# Nanobody mutations against ribonuclease VapC

The target is ribonuclease VapC from Actinomycetes: MSYLLDTNVLSETRKRQCNAGVRRWISGIDPERLHVSVITVGELGRGVARLRQRGDQEQADMFERWLDDLIDGFGSRVLSVDSRVVRGWSAQPVSRTMPTADALIAATAAVYSLTLVTRNTADFDGVGIQLVNPFDNA

The starting nanobody, numbered sequentially along its chain: QVQLVETGGGLVQPGGSLKLSCAASGSIDSINTMGWYRQAPGKQRELVATMFGRDGTNSEDSVKGRFTISRDNAKNTVYLQMNSLKPEDTAVYYCNAGTWYDPKYQYWGQGTQVTVSS

Modelled complex:
């Protein structure tokens, strides 16, 4: 079983008092089975930008270094949005309104046959992908 | 570089106990997982127990209730308390340390033999 991690899960691992369910789930998973979308990398990068805009430069620098290390560590397991993914996105049911970023993340999970690991499983109901919420298993 | 020093293996009778230790040293700032794997002859290496951060633990069902992983945060040392040992626990036990998402920063000890025999 291979996994796609979302922003909330990755952000949780930065916390001093990380959720116990997330810690337990992470400690049971082979790192090579973990993936992240370029969309999620972008969302984290927007978080760095927001800290800089409000003047939190030291926090922004620390967060950016963490993000750079994460990108390097995942390497080829940072998954791009290519034509396969966008075609998967376009095939999703048009009756459900979903933010484009979430729809692309769901399409990435579907195309690569990954289980999406997220706090917000309700946001992905009806998309037809496998979901895990590690926060619920605390 | 990271070096892992294992101690505590040996020969023990069924029902006995052992405590394994693994101390991490070197460039350990990026290490946030530590734990134990084991490999019996003719079998694949399998997870025994791991720890993320200070107390995020996971262990195999076959050892739950008998083995306890713990950590001394000041010494970057992880322990495996092994109680109620059975012959099927006989294996080489390996310490592992790394960064939870990066296979390139995974380090292994040389292994310590645990033998459970009457």
């Amino acid at each position: 079983m291979s996994y796609l991690l979302d922003t909330n899960v990755l952000s949780e691992t930065r916390k001093r008092q990380c959720n116990a369910g997330v810690r337990r789930w992470i400690s049971g998973i082979d790192p090579e089975r973990l993936h992240v979308s370029v969309i999620t990398v972008g969302e984290l990068g927007r978080g760095v930008a927001r800290l800089r805009q409000r003047g939190d430069q030291e926090q922004a620098d620390m967060f950016e270094r963490w993000l750079d290390d994460l990108i390097d560590g995942f390497g080829s397991r940072v998954l791009s949005v290519d034509s396969r993914v966008v075609r998967g996105w376009s095939a999703q049911p048009v009756s459900r309104t979903m933010p484009t970023a979430d729809a692309l993340i769901a399409a990435t999970a579907a195309v690569y046959s990954l289980t999406l690991v997220t706090r917000n499983t309700a946001d992905f109901d009806g998309v037809g992908i496998q979901l895990v919420n590690p926060f619920d298993n605390a | 570089q990271v070096q892992l020093v294992e101690t505590g293996g040996g020969l023990v009778q069924p029902g006995g106990s052992l405590k394994l230790s693994c101390a991490a040293s070197g460039s350990i700032d990026s290490i946030n997982t530590m734990g134990w794997y084991r490999q019996a002859p003719g079998k694949q290496r399998e997870l025994v127990a791991t720890m993320f951060g200070r107390d995020g633990t996971n262990s195999e069902d076959s050892v739950k209730g008998r083995f306890t992983i713990s950590r001394d945060n000041a010494k970057n040392t992880v322990y495996l308390q092994m109680n109620s040992l059975k012959p099927e626990d006989t294996a080489v036990y390996y310490c592992n340390a790394g960064t939870w998402y990066d296979p390139k920063y995974q380090y292994w000890g040389q292994g310590t033999q645990v033998t459970v025999s009457s």

All structures and outcomes here are computed, and none has been measured.

## The CDR3 loop

What does K104Q do to the starting design, our first template? Predicted affinity falls. The binder's K104 donates a hydrogen bond to the backbone of target D72, whereas the shorter, neutral glutamine holds no lasting contact. New packing by binder F52 and W100 apparently does not compensate.

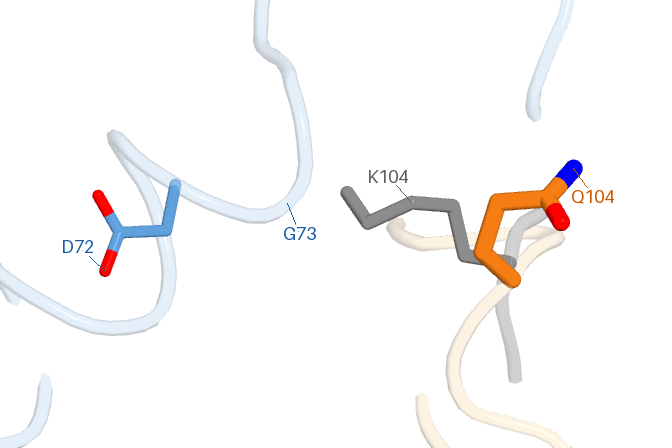
K104Q near target D72 and G73, with the old side chain gray, the new one orange and target residues blue. Throughout, dashed lines are the polar contacts of just the one model drawn; a bond that most other predictions lack is treated as absent in the text.

How does the template respond to Y101L? The mutant is predicted to bind far worse. Binder Y101 lies against target D69, L70, G73 and F74, and its backbone hydrogen-bonds to R77. The leucine mutant has no reliable pose, suggesting that this helical surface needs the broad aromatic ring.

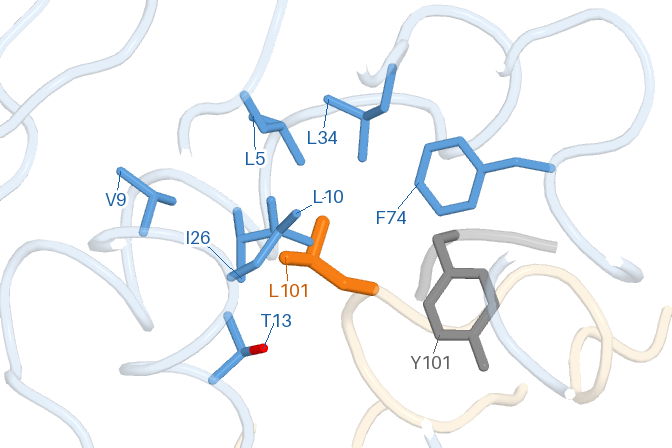
Y101L with target residues including L5, L10, I26 and F74.

What follows from P103F? Predicted affinity drops sharply. Binder P103 rests on target P31 and E32, and with phenylalanine the binder cannot be placed with confidence. Proline is compact and restrains the backbone, and a bulky ring probably sacrifices both advantages.

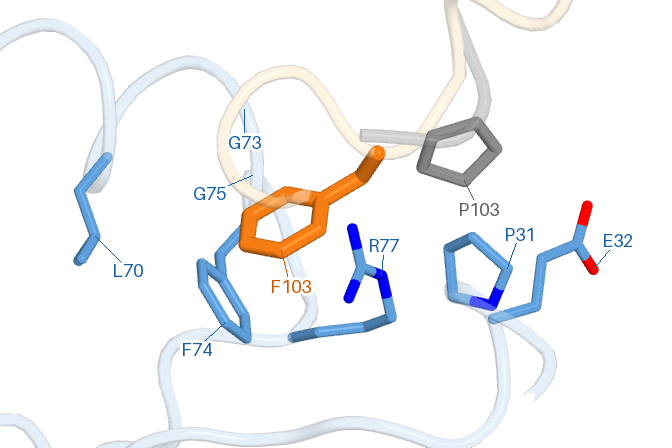
P103F laid onto the template's pose, near target P31, E32 and F74.

## The aspartates of CDR2 and CDR3

What happens with D55N in CDR2? Predicted affinity is about unchanged, and the template stays. Binder D55 forms a salt bridge with target R23, while asparagine only grazes R16, Q17 and R23. Binder T50 also loses its hydrogen bond to the backbone of target S27, and F52 gains contact with T13. The bridge seems dispensable in this pose.

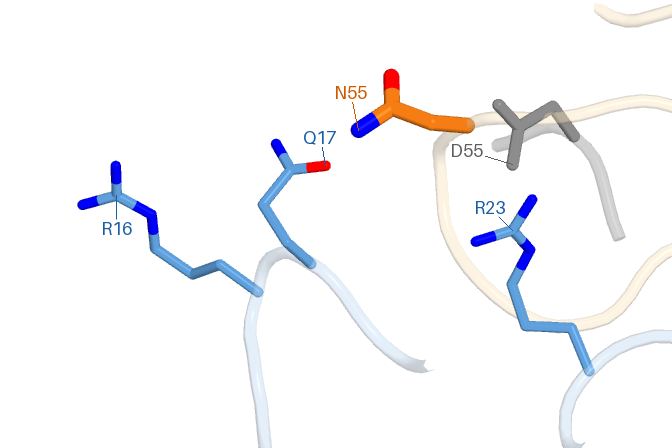
D55N beside target R16, Q17 and R23.

And D102Q, in CDR3? This mutant is a poorer predicted binder. Binder D102 touches target G73 and sits near the similarly charged D72. Removing a charge should ease that repulsion, yet no dependable pose emerges. The aspartate may help shape the loop.

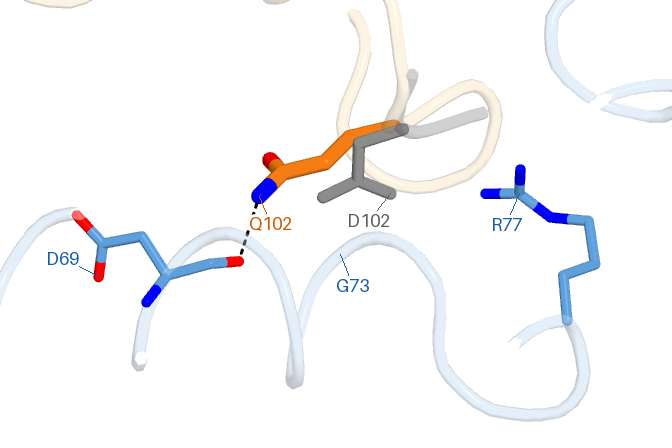
D102Q with target D69, G73 and R77.

## The CDR2 loop

What is the effect of G53L? Predicted affinity rises, and this mutant becomes the template. Neither glycine nor leucine keeps a contact with the target, but the pose shifts. Binder F52 gains packing on target T13 and C18, and framework E60 pairs with target R23 as D55 lets go. Binder T50 loses its hydrogen bond to target S27, and N58 its packing there. Leucine may act indirectly, by limiting the shapes the loop can adopt.

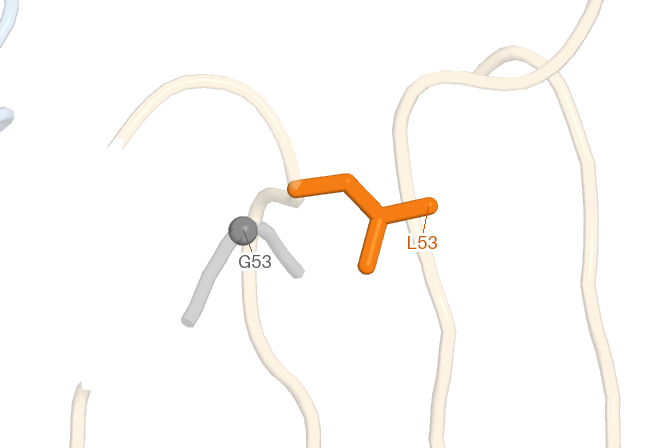
G53L, with no target residue close enough to be drawn.

How does F52I fare on the new template? It is predicted to bind worse. The binder's phenylalanine spans target T13, C18 and R23, but isoleucine merely brushes R23, and the bridge from binder E60 to R23 disappears. A branched side chain probably lacks the ring's reach.

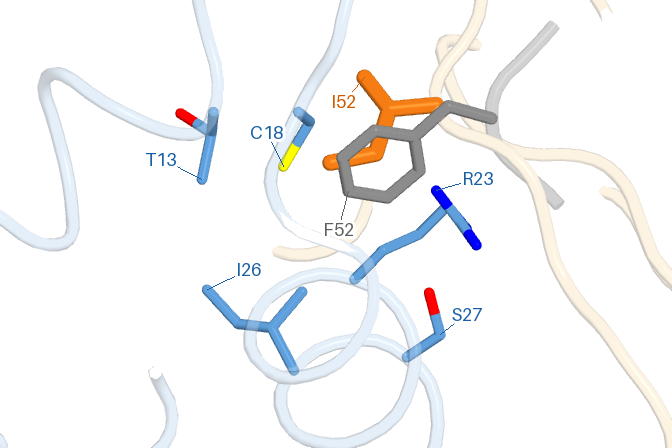
F52I among target T13, C18, R23, I26 and S27.

What about D55G? Predicted affinity falls. In this template, binder D55 leans on target R16, which glycine hardly reaches. Binder F52 also loses target C18, although T50 regains its bond to the S27 backbone. Removing the side chain may loosen the loop.

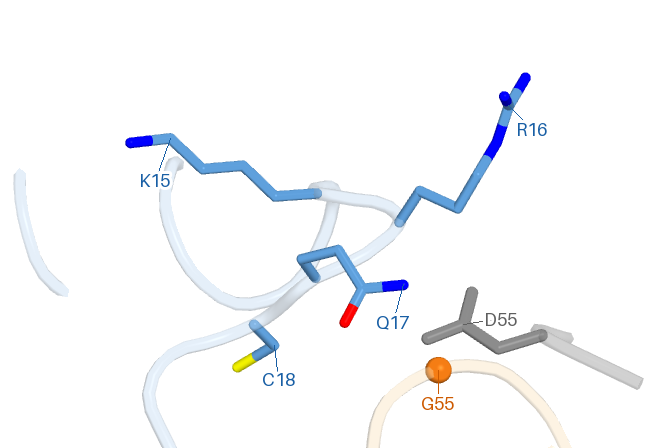
D55G beside target K15, R16, Q17 and C18.

## Where the two loops meet the target

What does D102Q do now that L53 is present? The mutant is a much poorer predicted binder. Glutamine touches target G73 just as aspartate does. Binder P103 loses target P31 and F52 loses C18, while T50 bonds to S27 and D55 pairs with R23. These exchanges do not clearly explain so large a drop, but both templates favor aspartate.

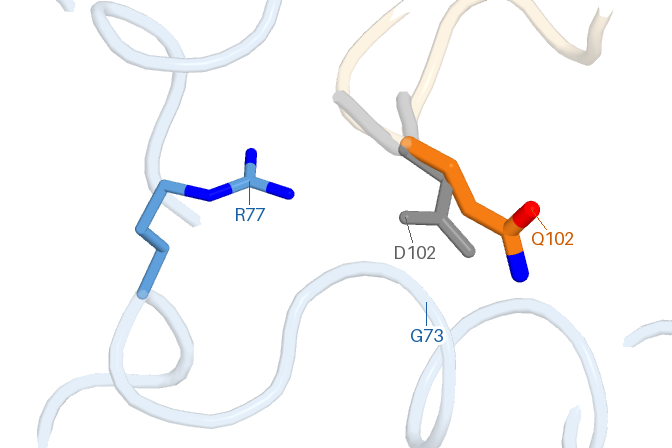
D102Q near target G73 and R77.

How does R54L change things in CDR2? Predicted affinity declines. Binder R54 has no persistent target contact, and leucine only skims target R16. The contacts offer little explanation, though a hydrophobic side chain may be ill suited to a position with so little to pack against.

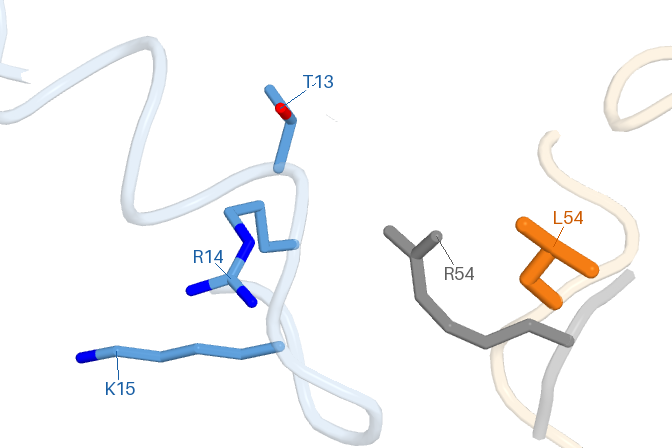
R54L with target T13, R14 and K15.

What comes of Y101L on this template? It is again predicted to bind far worse. The binder's tyrosine still covers target D69, L70, G73 and F74, and leucine again leaves the pose uncertain. The shift that came with L53 does not appear to lessen the need for the ring.

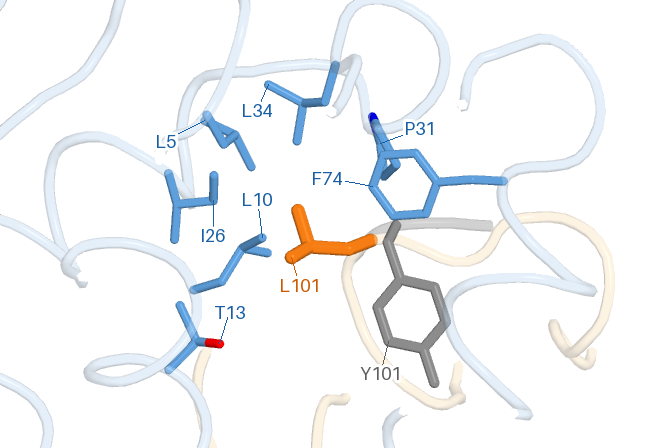
Y101L with target residues including L10, I26, L34 and F74.

What does P103Y bring? Predicted affinity falls steeply. Proline contacts both P31 and E32 of the target, whereas tyrosine keeps only E32. Binder F52 also comes away from target T13 and C18, and T50 trades packing on S27 for a hydrogen bond. As with phenylalanine, a large ring seems to fit poorly in proline's place.

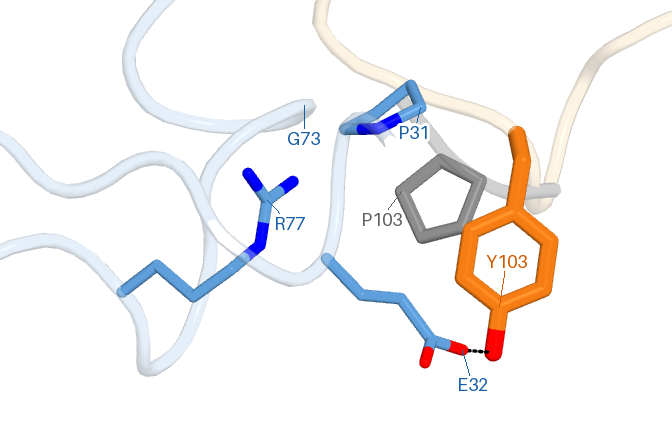
P103Y near target P31, E32, G73 and R77.

What happens with D55W? The mutant is predicted to bind worse. Tryptophan keeps the aspartate's contact with target R16, packs against T13 and hydrogen-bonds to its backbone. However, binder F52 loses both T13 and C18, so tryptophan may be displacing a more useful neighbor. Together with the asparagine and glycine mutants, this points to a small polar side chain at binder position 55.

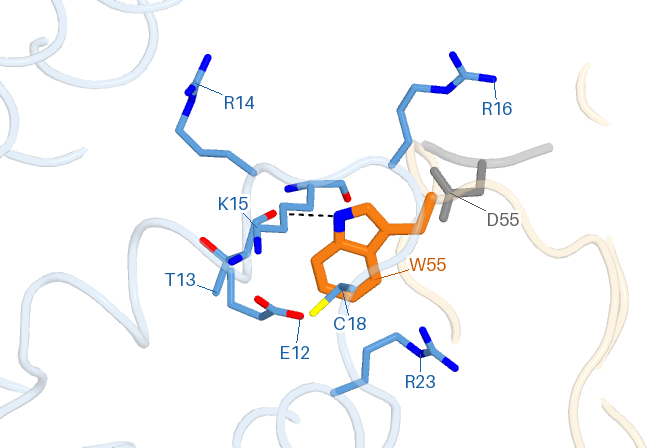
D55W among target residues including T13, R16, C18 and R23.

## CDR3 tyrosines and CDR2 position 54

How does Y101I compare with the template? It is a far poorer predicted binder. No trustworthy pose replaces the tyrosine's fit against the target helix from D69 to F74. Neither leucine nor isoleucine substitutes here, so hydrophobic character alone appears insufficient.

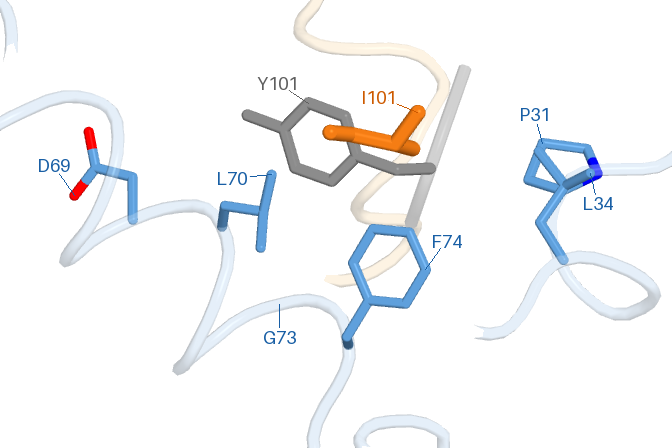
Y101I with target residues including D69, L70, G73 and F74.

What does the charge reversal R54D do? Predicted affinity holds about level, and the template is kept. Unlike the binder's arginine, aspartate forms a salt bridge with target R23. Binder L47 gains contact with target I29 and P103 with R77, but F52 loses T13 and C18, so gains and losses may cancel. Since either charge fares better than leucine, binder position 54 may simply prefer polarity.

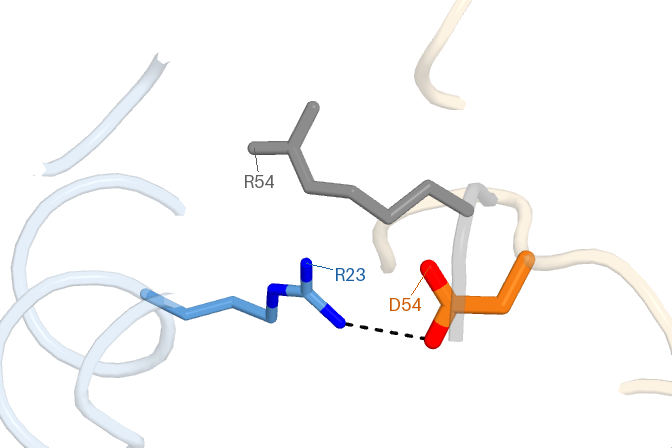
R54D and target R23, with the old binder laid onto the new pose.

What results from Y105R? Predicted affinity rises sharply, and the mutation is carried forward. Binder Y105 has no stable target contact, whereas the long, positive arginine forms a salt bridge with target D69. Binder Y101 now hydrogen-bonds to D69 too, P103 packs against target R77, and D55 pairs with R23. The arginine probably both complements this acidic part of the helix and steadies the neighboring CDR3 contacts.

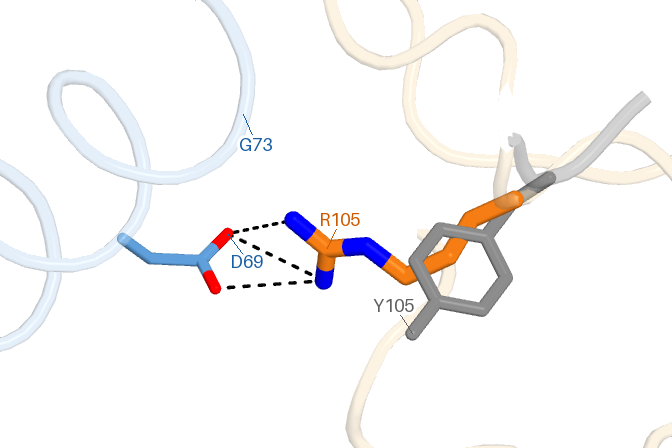
Y105R near target D69 and G73.

## The whole interface

The best design combines G53L and Y105R and is predicted to bind far better than the start, with moderate confidence in its modelled interface: QVQLVETGGGLVQPGGSLKLSCAASGSIDSINTMGWYRQAPGKQRELVATMFLRDGTNSEDSVKGRFTISRDNAKNTVYLQMNSLKPEDTAVYYCNAGTWYDPKRQYWGQGTQVTVSS

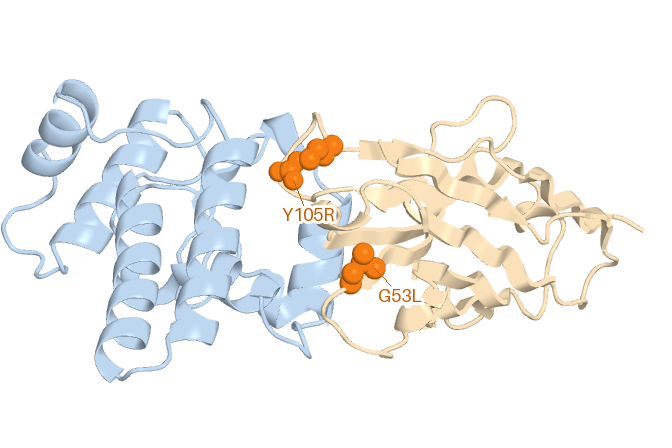
The final complex, with the target pale blue, the binder pale orange and the side chains that differ from the start as orange spheres.

The predictions favor an interface built around CDR3. Binder W100, which is never varied, covers a hydrophobic patch formed by target L5, L10, T13, I26, L34 and F74. Beside it, they favor tyrosine at 101 against the target helix, aspartate at 102 despite nearby target D72, proline at 103, lysine over glutamine at 104, and arginine at 105 to meet target D69.

In CDR2, they favor phenylalanine at 52 against target T13, C18 and R23, leucine over glycine at 53, a charged residue at 54 and a small polar one at 55. In the final model, binder E60 also pairs with target R23 and R24, while Y37, L47 and T50 gather around target S27.

The predictions argue against aliphatic replacements for binder F52 or Y101, glutamine at 102, large rings at 55 or 103, glycine at 55 and leucine at 54. A new contact is not enough by itself: those made by binder D54 and W55 come with lost F52 packing and bring no predicted gain.